# A minibinder on the helical surface of a Pseudomonas DUF4381 protein

The surface covered by the starting binder, on a DUF4381 domain-containing protein from Pseudomonas, had two parts: a hydrophobic stretch near the N-terminus, and a later helix mixing charged, polar and aliphatic side chains. The binder was a 75-residue chain with three helices.

Target sequence: MPAPEAAAVEIGDWPTWGAFVLAGISLLWQFVNEWRSSKKQKLSYQLSRIESLEAGVAEVRSYAMSYWLQPEQAGARDGIMLIHHLRELSVSASRYESFLWHSVKTDVLQLKVETTGSKFQVADRPQLQPGDPFIKSFMATAADLSRRLKDRKDQLEK

Starting binder: SNREEARRIAEYVIDQALEAIRDGDREKYDNIIQGSILMERRYRAARAAAGGMPEEELARRIVEDMRRVFRAAGL

Predicted starting complex, target first:
């Protein structure tokens, strides 16, 4: 094999380099994760938790919409509530991962990235319009997440 | 350059992951891993959508996206 690839890492090689790093670290992480206590889940409990997550996604969507459709001064409280609900959603996705789906934590992080753009909590940020691509993007991400939660709930009920 | 900045960000992220391992901070490590997975997904999407975009412009957009993703992941 050719000489040191690590010294020649470029932006175009990020996916490959990232996969290599993730593979090495993931083996160690699997050992650590085996020590975390597993949670026993009953169907009724699992369905209740998924419904709570659906509500959490709806809250994130609502506060994000309210926040971005107002100037920062008027939307400051909604921004705080958005952060709160994103945090709760992240915790819940991690806690209940075992009966959701493989990428649920990444999908929640995607929603967090999409709802908190580069101008989040910046004093002079522009007030957005409802048709703004930024708003359409986080609404679509939230809708996808809600759909997957509903699909998972339906799957468990079978 | 944007390529150098992307490399600096990637090196910082790896250093933070190693620090999390040394400190036993499982939450920080998991957040970094999720951020890295998400960045790979977003990079693939951005590359597929780039069309004839100059490589330097794509690199600039990727650097900004890396900042957004890893800030959201807690870095």
């Amino acid at each position: 094999m050719p000489a040191p690839e690590a010294a020649a890492v470029e932006i175009g090689d990020w996916p490959t380099w990232g996969a290599f790093v993730l593979a090495g670290i993931s083996l160690l992480w699997q050992f650590v994760n085996e020590w975390r206590s597993s949670k026993k889940q009953k169907l009724s409990y699992q369905l209740s938790r998924i419904e709570s997550l659906e509500a959490g996604v709806a809250e994130v969507r609502s506060y994000a919409m309210s926040y971005w459709l107002q100037p920062e001064q008027a939307g400051a409280r909604d921004g705080i509530m958005l952060i709160h609900h994103l945090r709760e959603l992240s915790v819940s996705a991690s806690r209940y991962e075992s009966f959701l789906w493989h990428s649920v934590k990444t999908d929640v992080l995607q929603l967090k990235v999409e709802t908190t753009g580069s101008k989040f909590q910046v004093a002079d940020r522009p007030q957005l319009q409802p048709g703004d691509p930024f708003i359409k993007s986080f609404m679509a991400t939230a809708a996808d997440l809600s759909r997957r939660l509903k699909d998972r709930k339906d799957q468990l009920e079978k | 350059s944007n390529r150098e900045e992307a490399r600096r960000i990637a090196e910082y992220v790896i250093d933070q992951a190693l620090e999390a391992i040394r400190d036993g901070d499982r939450e920080k490590y998991d957040n970094i891993i999720q951020g890295s997975i998400l960045m790979e997904r977003r990079y693939r999407a951005a590359r597929a959508a780039a069309g004839g975009m100059p490589e330097e412009e794509l690199a600039r957009r990727i650097v900004e996206d890396m900042r957004r993703v890893f800030r959201a992941a807690g870095l």

Binder residues Ile14, Tyr29, Ser36, Met39, Ile62 and Met66 lay against the hydrophobic stretch, while binder helices 2 and 3 met the target from Lys105 to Glu114. Nothing was measured in a laboratory: all structures were predicted, and each outcome was judged from the computed interface. Each design was compared with its parent, the best binder up to that point.

## Design 1: Y29V+A72G

The predicted verdict on Y29V+A72G was a loss. In binder helix 2, Tyr29 had rested against target Ile25 and Trp29. In helix 3, Ala72 had touched target Lys112 and Val113, its backbone hydrogen-bonding to the lysine. The variant could not be placed reliably. Both changes removed nonpolar surface, and glycine can loosen a helix, so either might have been responsible.

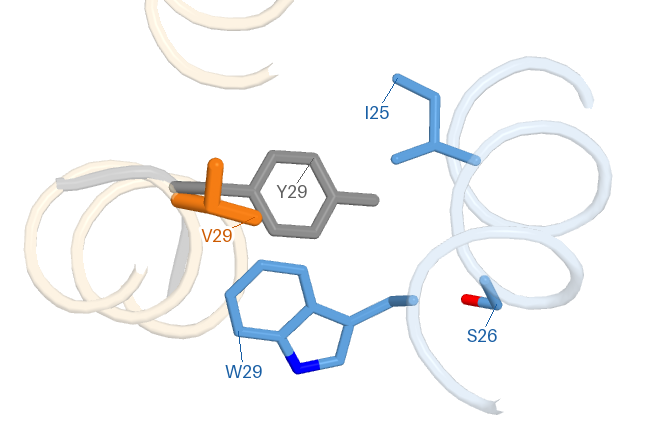
Y29V laid onto the parent's pose near target Ile25, Ser26 and Trp29, with the old side chain gray, the new one orange and target residues blue. Only one of the repeated predictions is pictured each time, with dashes for its possible hydrogen bonds; the text goes by what most predictions agree on, which may be fewer bonds.

## Design 2: A10F+F70M

For A10F+F70M, predicted binding went down. Neither Ala10 in binder helix 1 nor Phe70 in helix 3 had held a steady target contact, and the variant's placement was uncertain. The changes in size may have disturbed the binder's own packing.

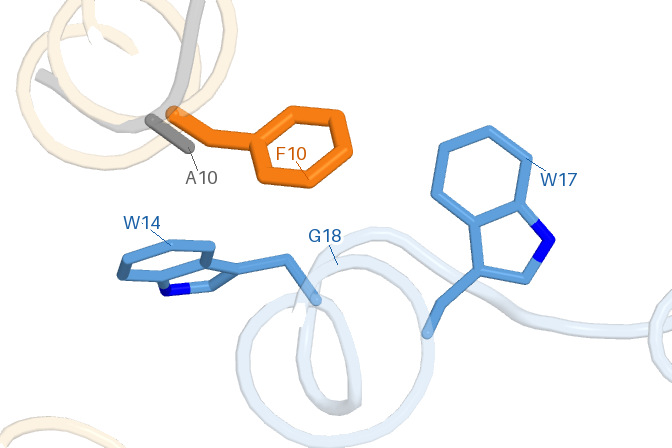
A10F, with target Trp14, Trp17 and Gly18.

## Design 3: Y43V+A72Y

The Y43V+A72Y variant was modelled as a worse binder than the parent. Tyr43 in binder helix 2 had only grazed target Ile11, whereas Ala72 had sat against target Lys112 and Val113. No dependable complex emerged. A ring at position 72 may have been too bulky, though valine, a poor helix former, could also have hurt.

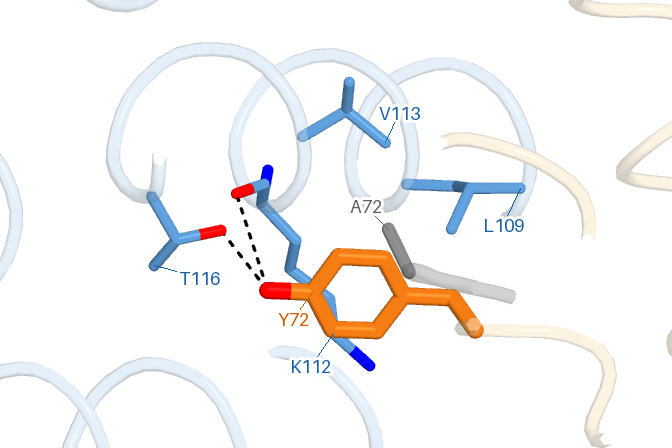
A72Y, with target Leu109, Lys112, Val113 and Thr116.

## Design 4: V69I

V69I was judged a loss in computed binding. Val69 in binder helix 3 had nestled against target Val113, and one added methylene left the binding arrangement uncertain. This suggested a fit with little spare room.

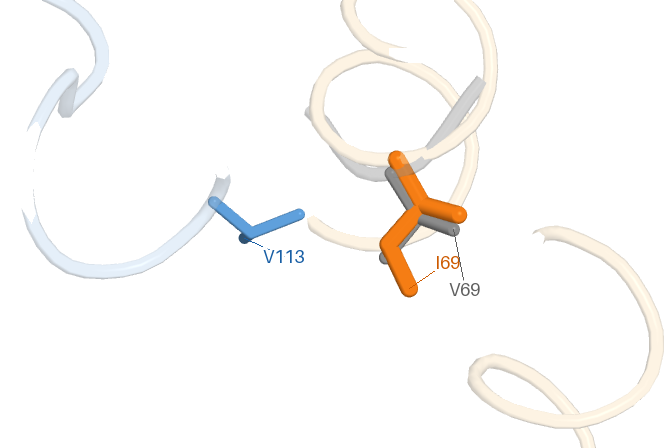
V69I laid onto the parent's pose, beside target Val113.

## Design 5: L38A+R68L

With L38A+R68L, expected binding fell. Leu38 in binder helix 2 had lain among target Thr106, Leu109 and Gln110, while Arg68 in helix 3 had touched target Val113 and hydrogen-bonded to its backbone. The variant found no convincing position. Trimming the leucine plausibly left a gap, but the two effects were not separated.

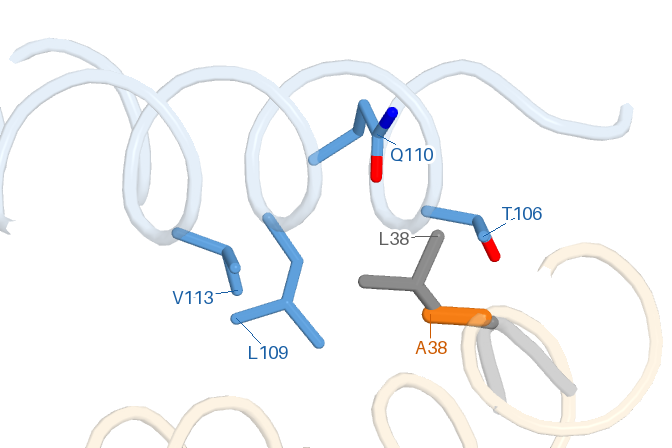
L38A laid onto the parent's pose, with target Thr106, Leu109, Gln110 and Val113.

## Design 6: E11R+D15E

E11R+D15E gave a better predicted binder and became the parent. Neither position in binder helix 1 touched the target steadily, before or after, although the binder shifted. Contacts did not explain the gain; reversing one charge and lengthening an acidic side chain may have acted indirectly.

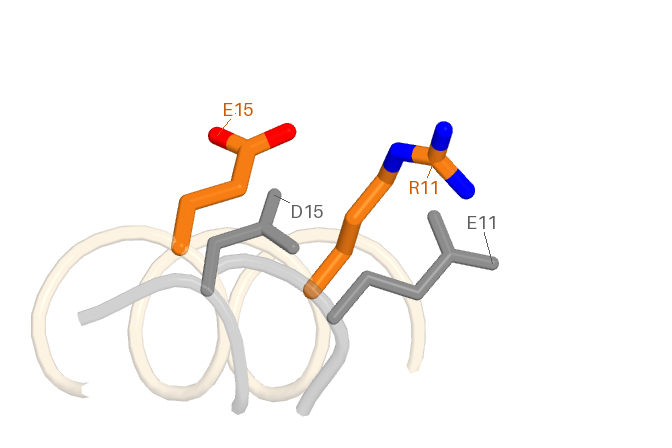
E11R+D15E, with no target residue close enough to draw.

## Design 7: R68N

The verdict on R68N was a predicted gain, and the change was kept. Binder Arg68 had engaged target Val113, whereas the shorter, neutral Asn68 lay against Gly117 and Ser118 in the adjoining target loop. The binder moved, and its Arg71 gained a hydrogen bond to the Gly117 backbone. The smaller residue probably let helix 3 settle against the loop.

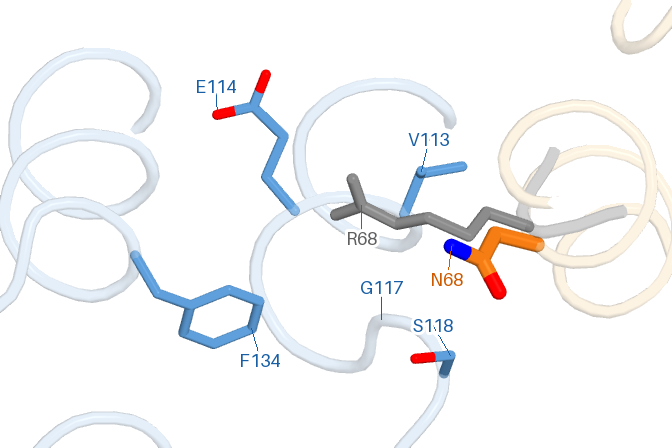
R68N, with target Val113, Glu114, Gly117, Ser118 and Phe134.

## Design 8: E15S+N68R

For E15S+N68R, modelled binding was down. Binder position 15 still made no steady contact. The restored Arg68 returned to target Val113, the pose shifted, and binder Arg71 lost its bond to target Gly117. This reversal implicated position 68 without clearing the serine.

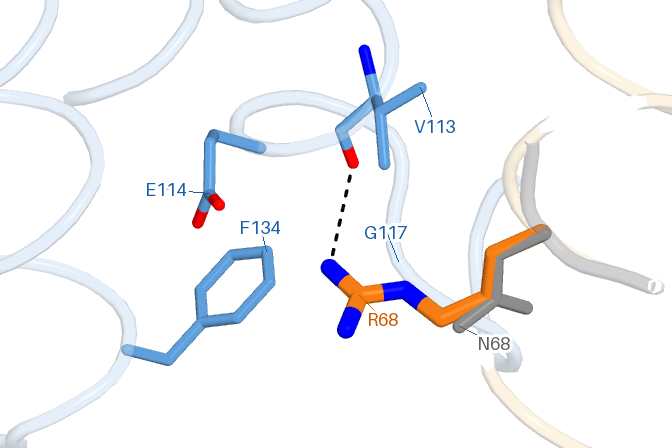
N68R, with the parent laid onto the new pose near target Val113, Glu114, Gly117 and Phe134.

## Design 9: R71Q

The R71Q variant was predicted to bind less well than the parent. In binder helix 3, glutamine did not reproduce arginine's hydrogen bond to target Gly117, perhaps for lack of reach. As the binder shifted, its Asn68 also left Gly117, its Arg41 replaced Arg42 as the partner of target Gln110, and its Ile37 met target Thr106. The new contacts apparently did not compensate.

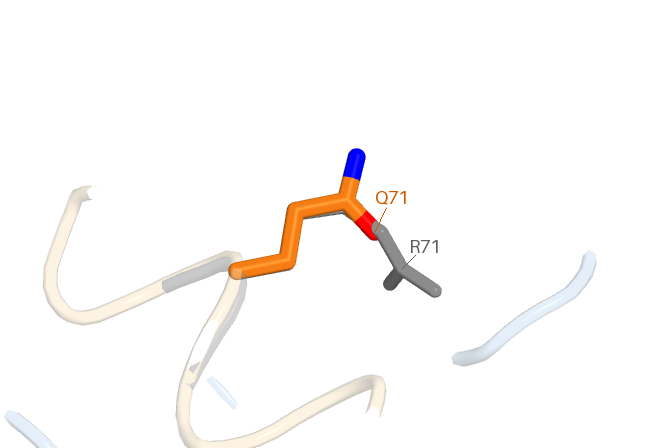
R71Q, with the parent laid onto the new pose and no target residue near enough to draw.

## Design 10: R11E+N68R

R11E+N68R brought a large predicted loss. The pose shifted, and binder Arg68 again exchanged the target loop for Val113, while binder position 11 had no steady contact in either form. The fall exceeded that of design 8, which shared N68R, hinting that Arg11 mattered indirectly.

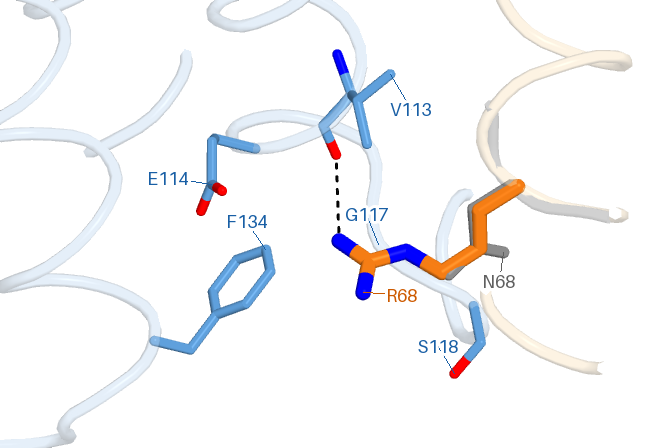
N68R, with target Val113, Glu114, Gly117, Ser118 and Phe134.

## Design 11: A73N

With A73N, computed binding dropped sharply. Ala73 in binder helix 3 had pressed against target Leu109, and the variant could not be positioned with confidence. A larger, polar amide probably suited this close hydrophobic contact poorly.

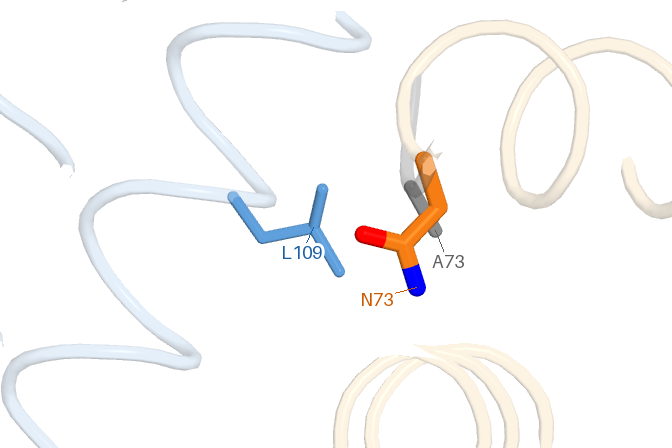
A73N, beside target Leu109.

## Design 12: I14R

I14R was modelled as a better binder than the parent and was carried forward. Ile14 in binder helix 1 had touched target Trp17 and Val21 at the start, but no longer did so steadily in the parent. Arginine made no lasting contact either, and the pose shifted. A charged residue may have suited a site no longer covered by the target, but the contacts offered no explanation.

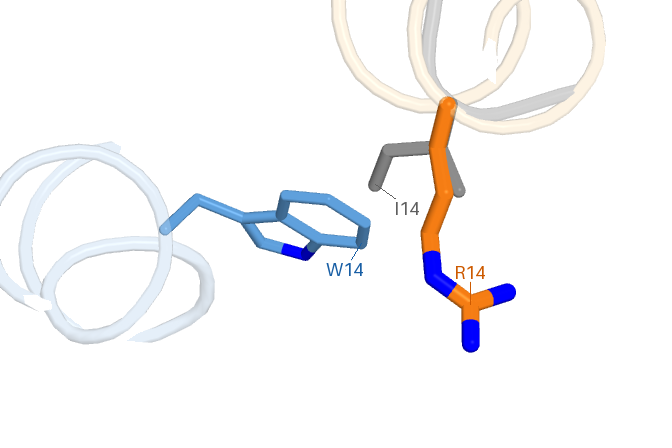
I14R, with the parent laid onto the new pose near target Trp14.

## Design 13: E56N

The predicted verdict on E56N was neutral, and the parent was retained. Neither side chain at this site in binder helix 3 engaged the target consistently. Although the binder moved, the charge appeared dispensable.

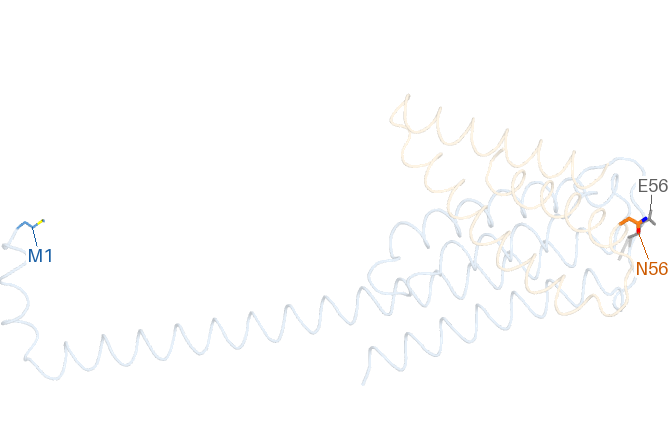
E56N, with target Met1.

## Design 14: I37L+M39H

For I37L+M39H, expected binding rose, and both changes to binder helix 2 were kept. Leu37 brushed target Thr106 as isoleucine had. Met39 had already lost its initial contact with target Trp14, and histidine formed no steady replacement. The binder shifted, and its Arg41 took over from Arg42 in bonding to target Gln110. That exchange had also accompanied the loss in design 9, so it could not alone explain this gain, and neither change could be credited separately.

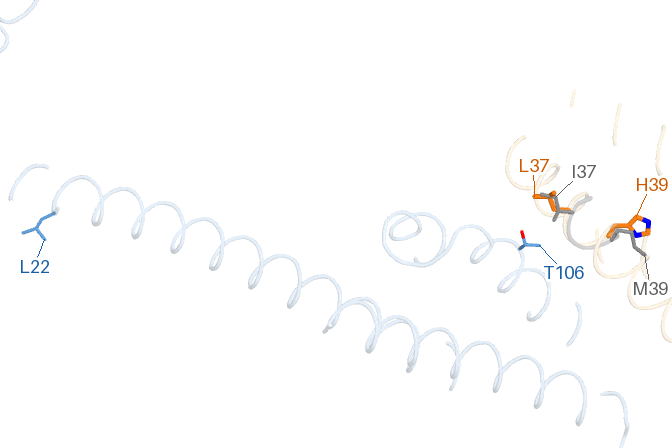
I37L+M39H, with target Leu22 and Thr106.

## Design 15: R71H

R71H made a weaker predicted binder than the parent. By now binder Arg71 only skimmed target Gly117 and Ser118. Histidine made no steady contact, and binder Asn68 lost touch with Gly117, as it had with R71Q. Arginine thus seemed to help hold its neighbor against the loop.

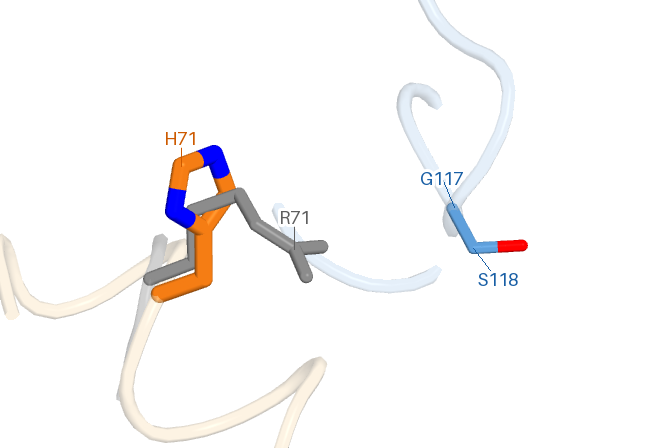
R71H, with target Gly117 and Ser118.

## Design 16: L38W

L38W was judged a large loss in modelled binding. Binder Leu38 had fitted among target Thr106, Leu109 and Gln110, and with tryptophan no reliable arrangement emerged. The indole was probably too large for this site despite being hydrophobic.

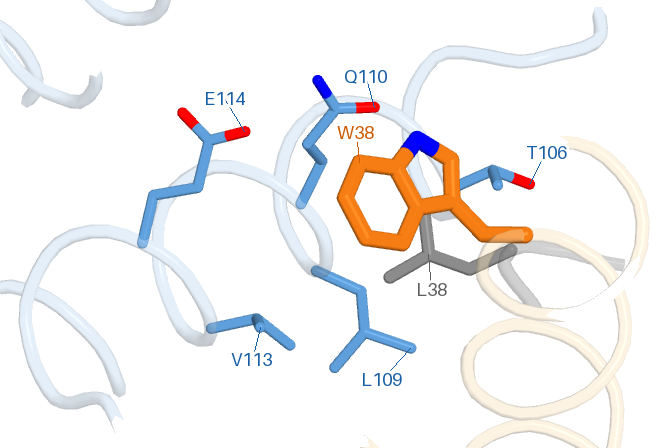
L38W laid onto the parent's pose, with target Thr106, Leu109, Gln110, Val113 and Glu114.

## Design 17: A73V

With A73V, predicted binding declined. Valine preserved alanine's contact with target Leu109, but binder Asp30 lost its salt bridge to target Lys105, and binder Ala72 parted from target Val113. Together with A73N, this suggested that extra bulk here pried the helices apart, and that polar bulk was tolerated even less.

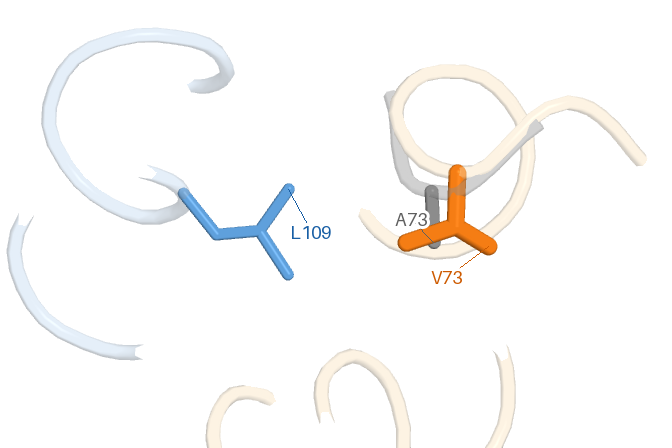
A73V, beside target Leu109.

## The resulting binder

Design 14 was the best overall, with far better predicted binding than the start and a confidently modelled interface. It carried E11R+I14R+D15E+I37L+M39H+R68N.

Final binder: SNREEARRIARYVREQALEAIRDGDREKYDNIIQGSLLHERRYRAARAAAGGMPEEELARRIVEDMRNVFRAAGL

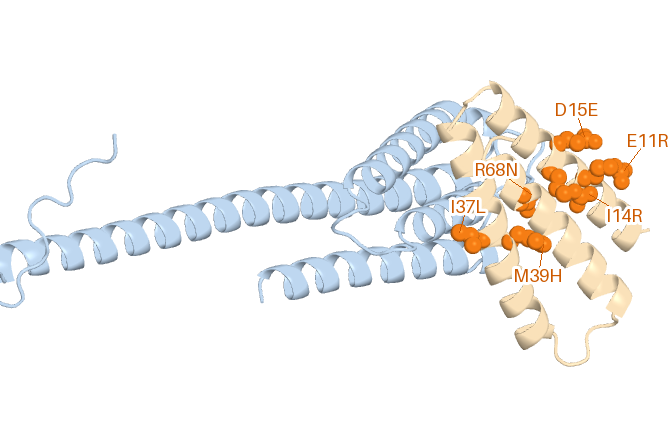
The whole final complex, with the target pale blue, the binder pale orange and side chains that differ from the start as orange spheres.

## What the target wants from a binder

The predictions favored a grip on the target helix from Lys105 to Glu114 and the loop at Gly117 and Ser118. The early contacts with the N-terminal stretch did not persist.

On binder helix 2, they favored a medium-sized aliphatic residue, Leu38, amid polar partners. Binder Asp30, Arg41 and Arg42 formed salt bridges with target Lys105, Asp107 and Glu114 respectively, while binder Gln34 and Arg41 hydrogen-bonded to target Thr106 and Gln110. These polar positions were never varied.

On binder helix 3, they favored compact nonpolar residues, Val69, Ala72 and Ala73, against target Leu109, Lys112 and Val113. At the loop, they favored the binder's short Asn68 supported by Arg71, with its Glu64 hydrogen-bonding to target Ser118. Away from direct contact, binder Arg14 was favored, as were E11R+D15E and I37L+M39H as pairs.

The predictions argued against extra bulk at binder positions 38, 69 and 73, arginine at 68, and glutamine or histidine at 71. Trimming Leu38 or replacing Ala72 also looked unfavorable, although that evidence came only from paired changes.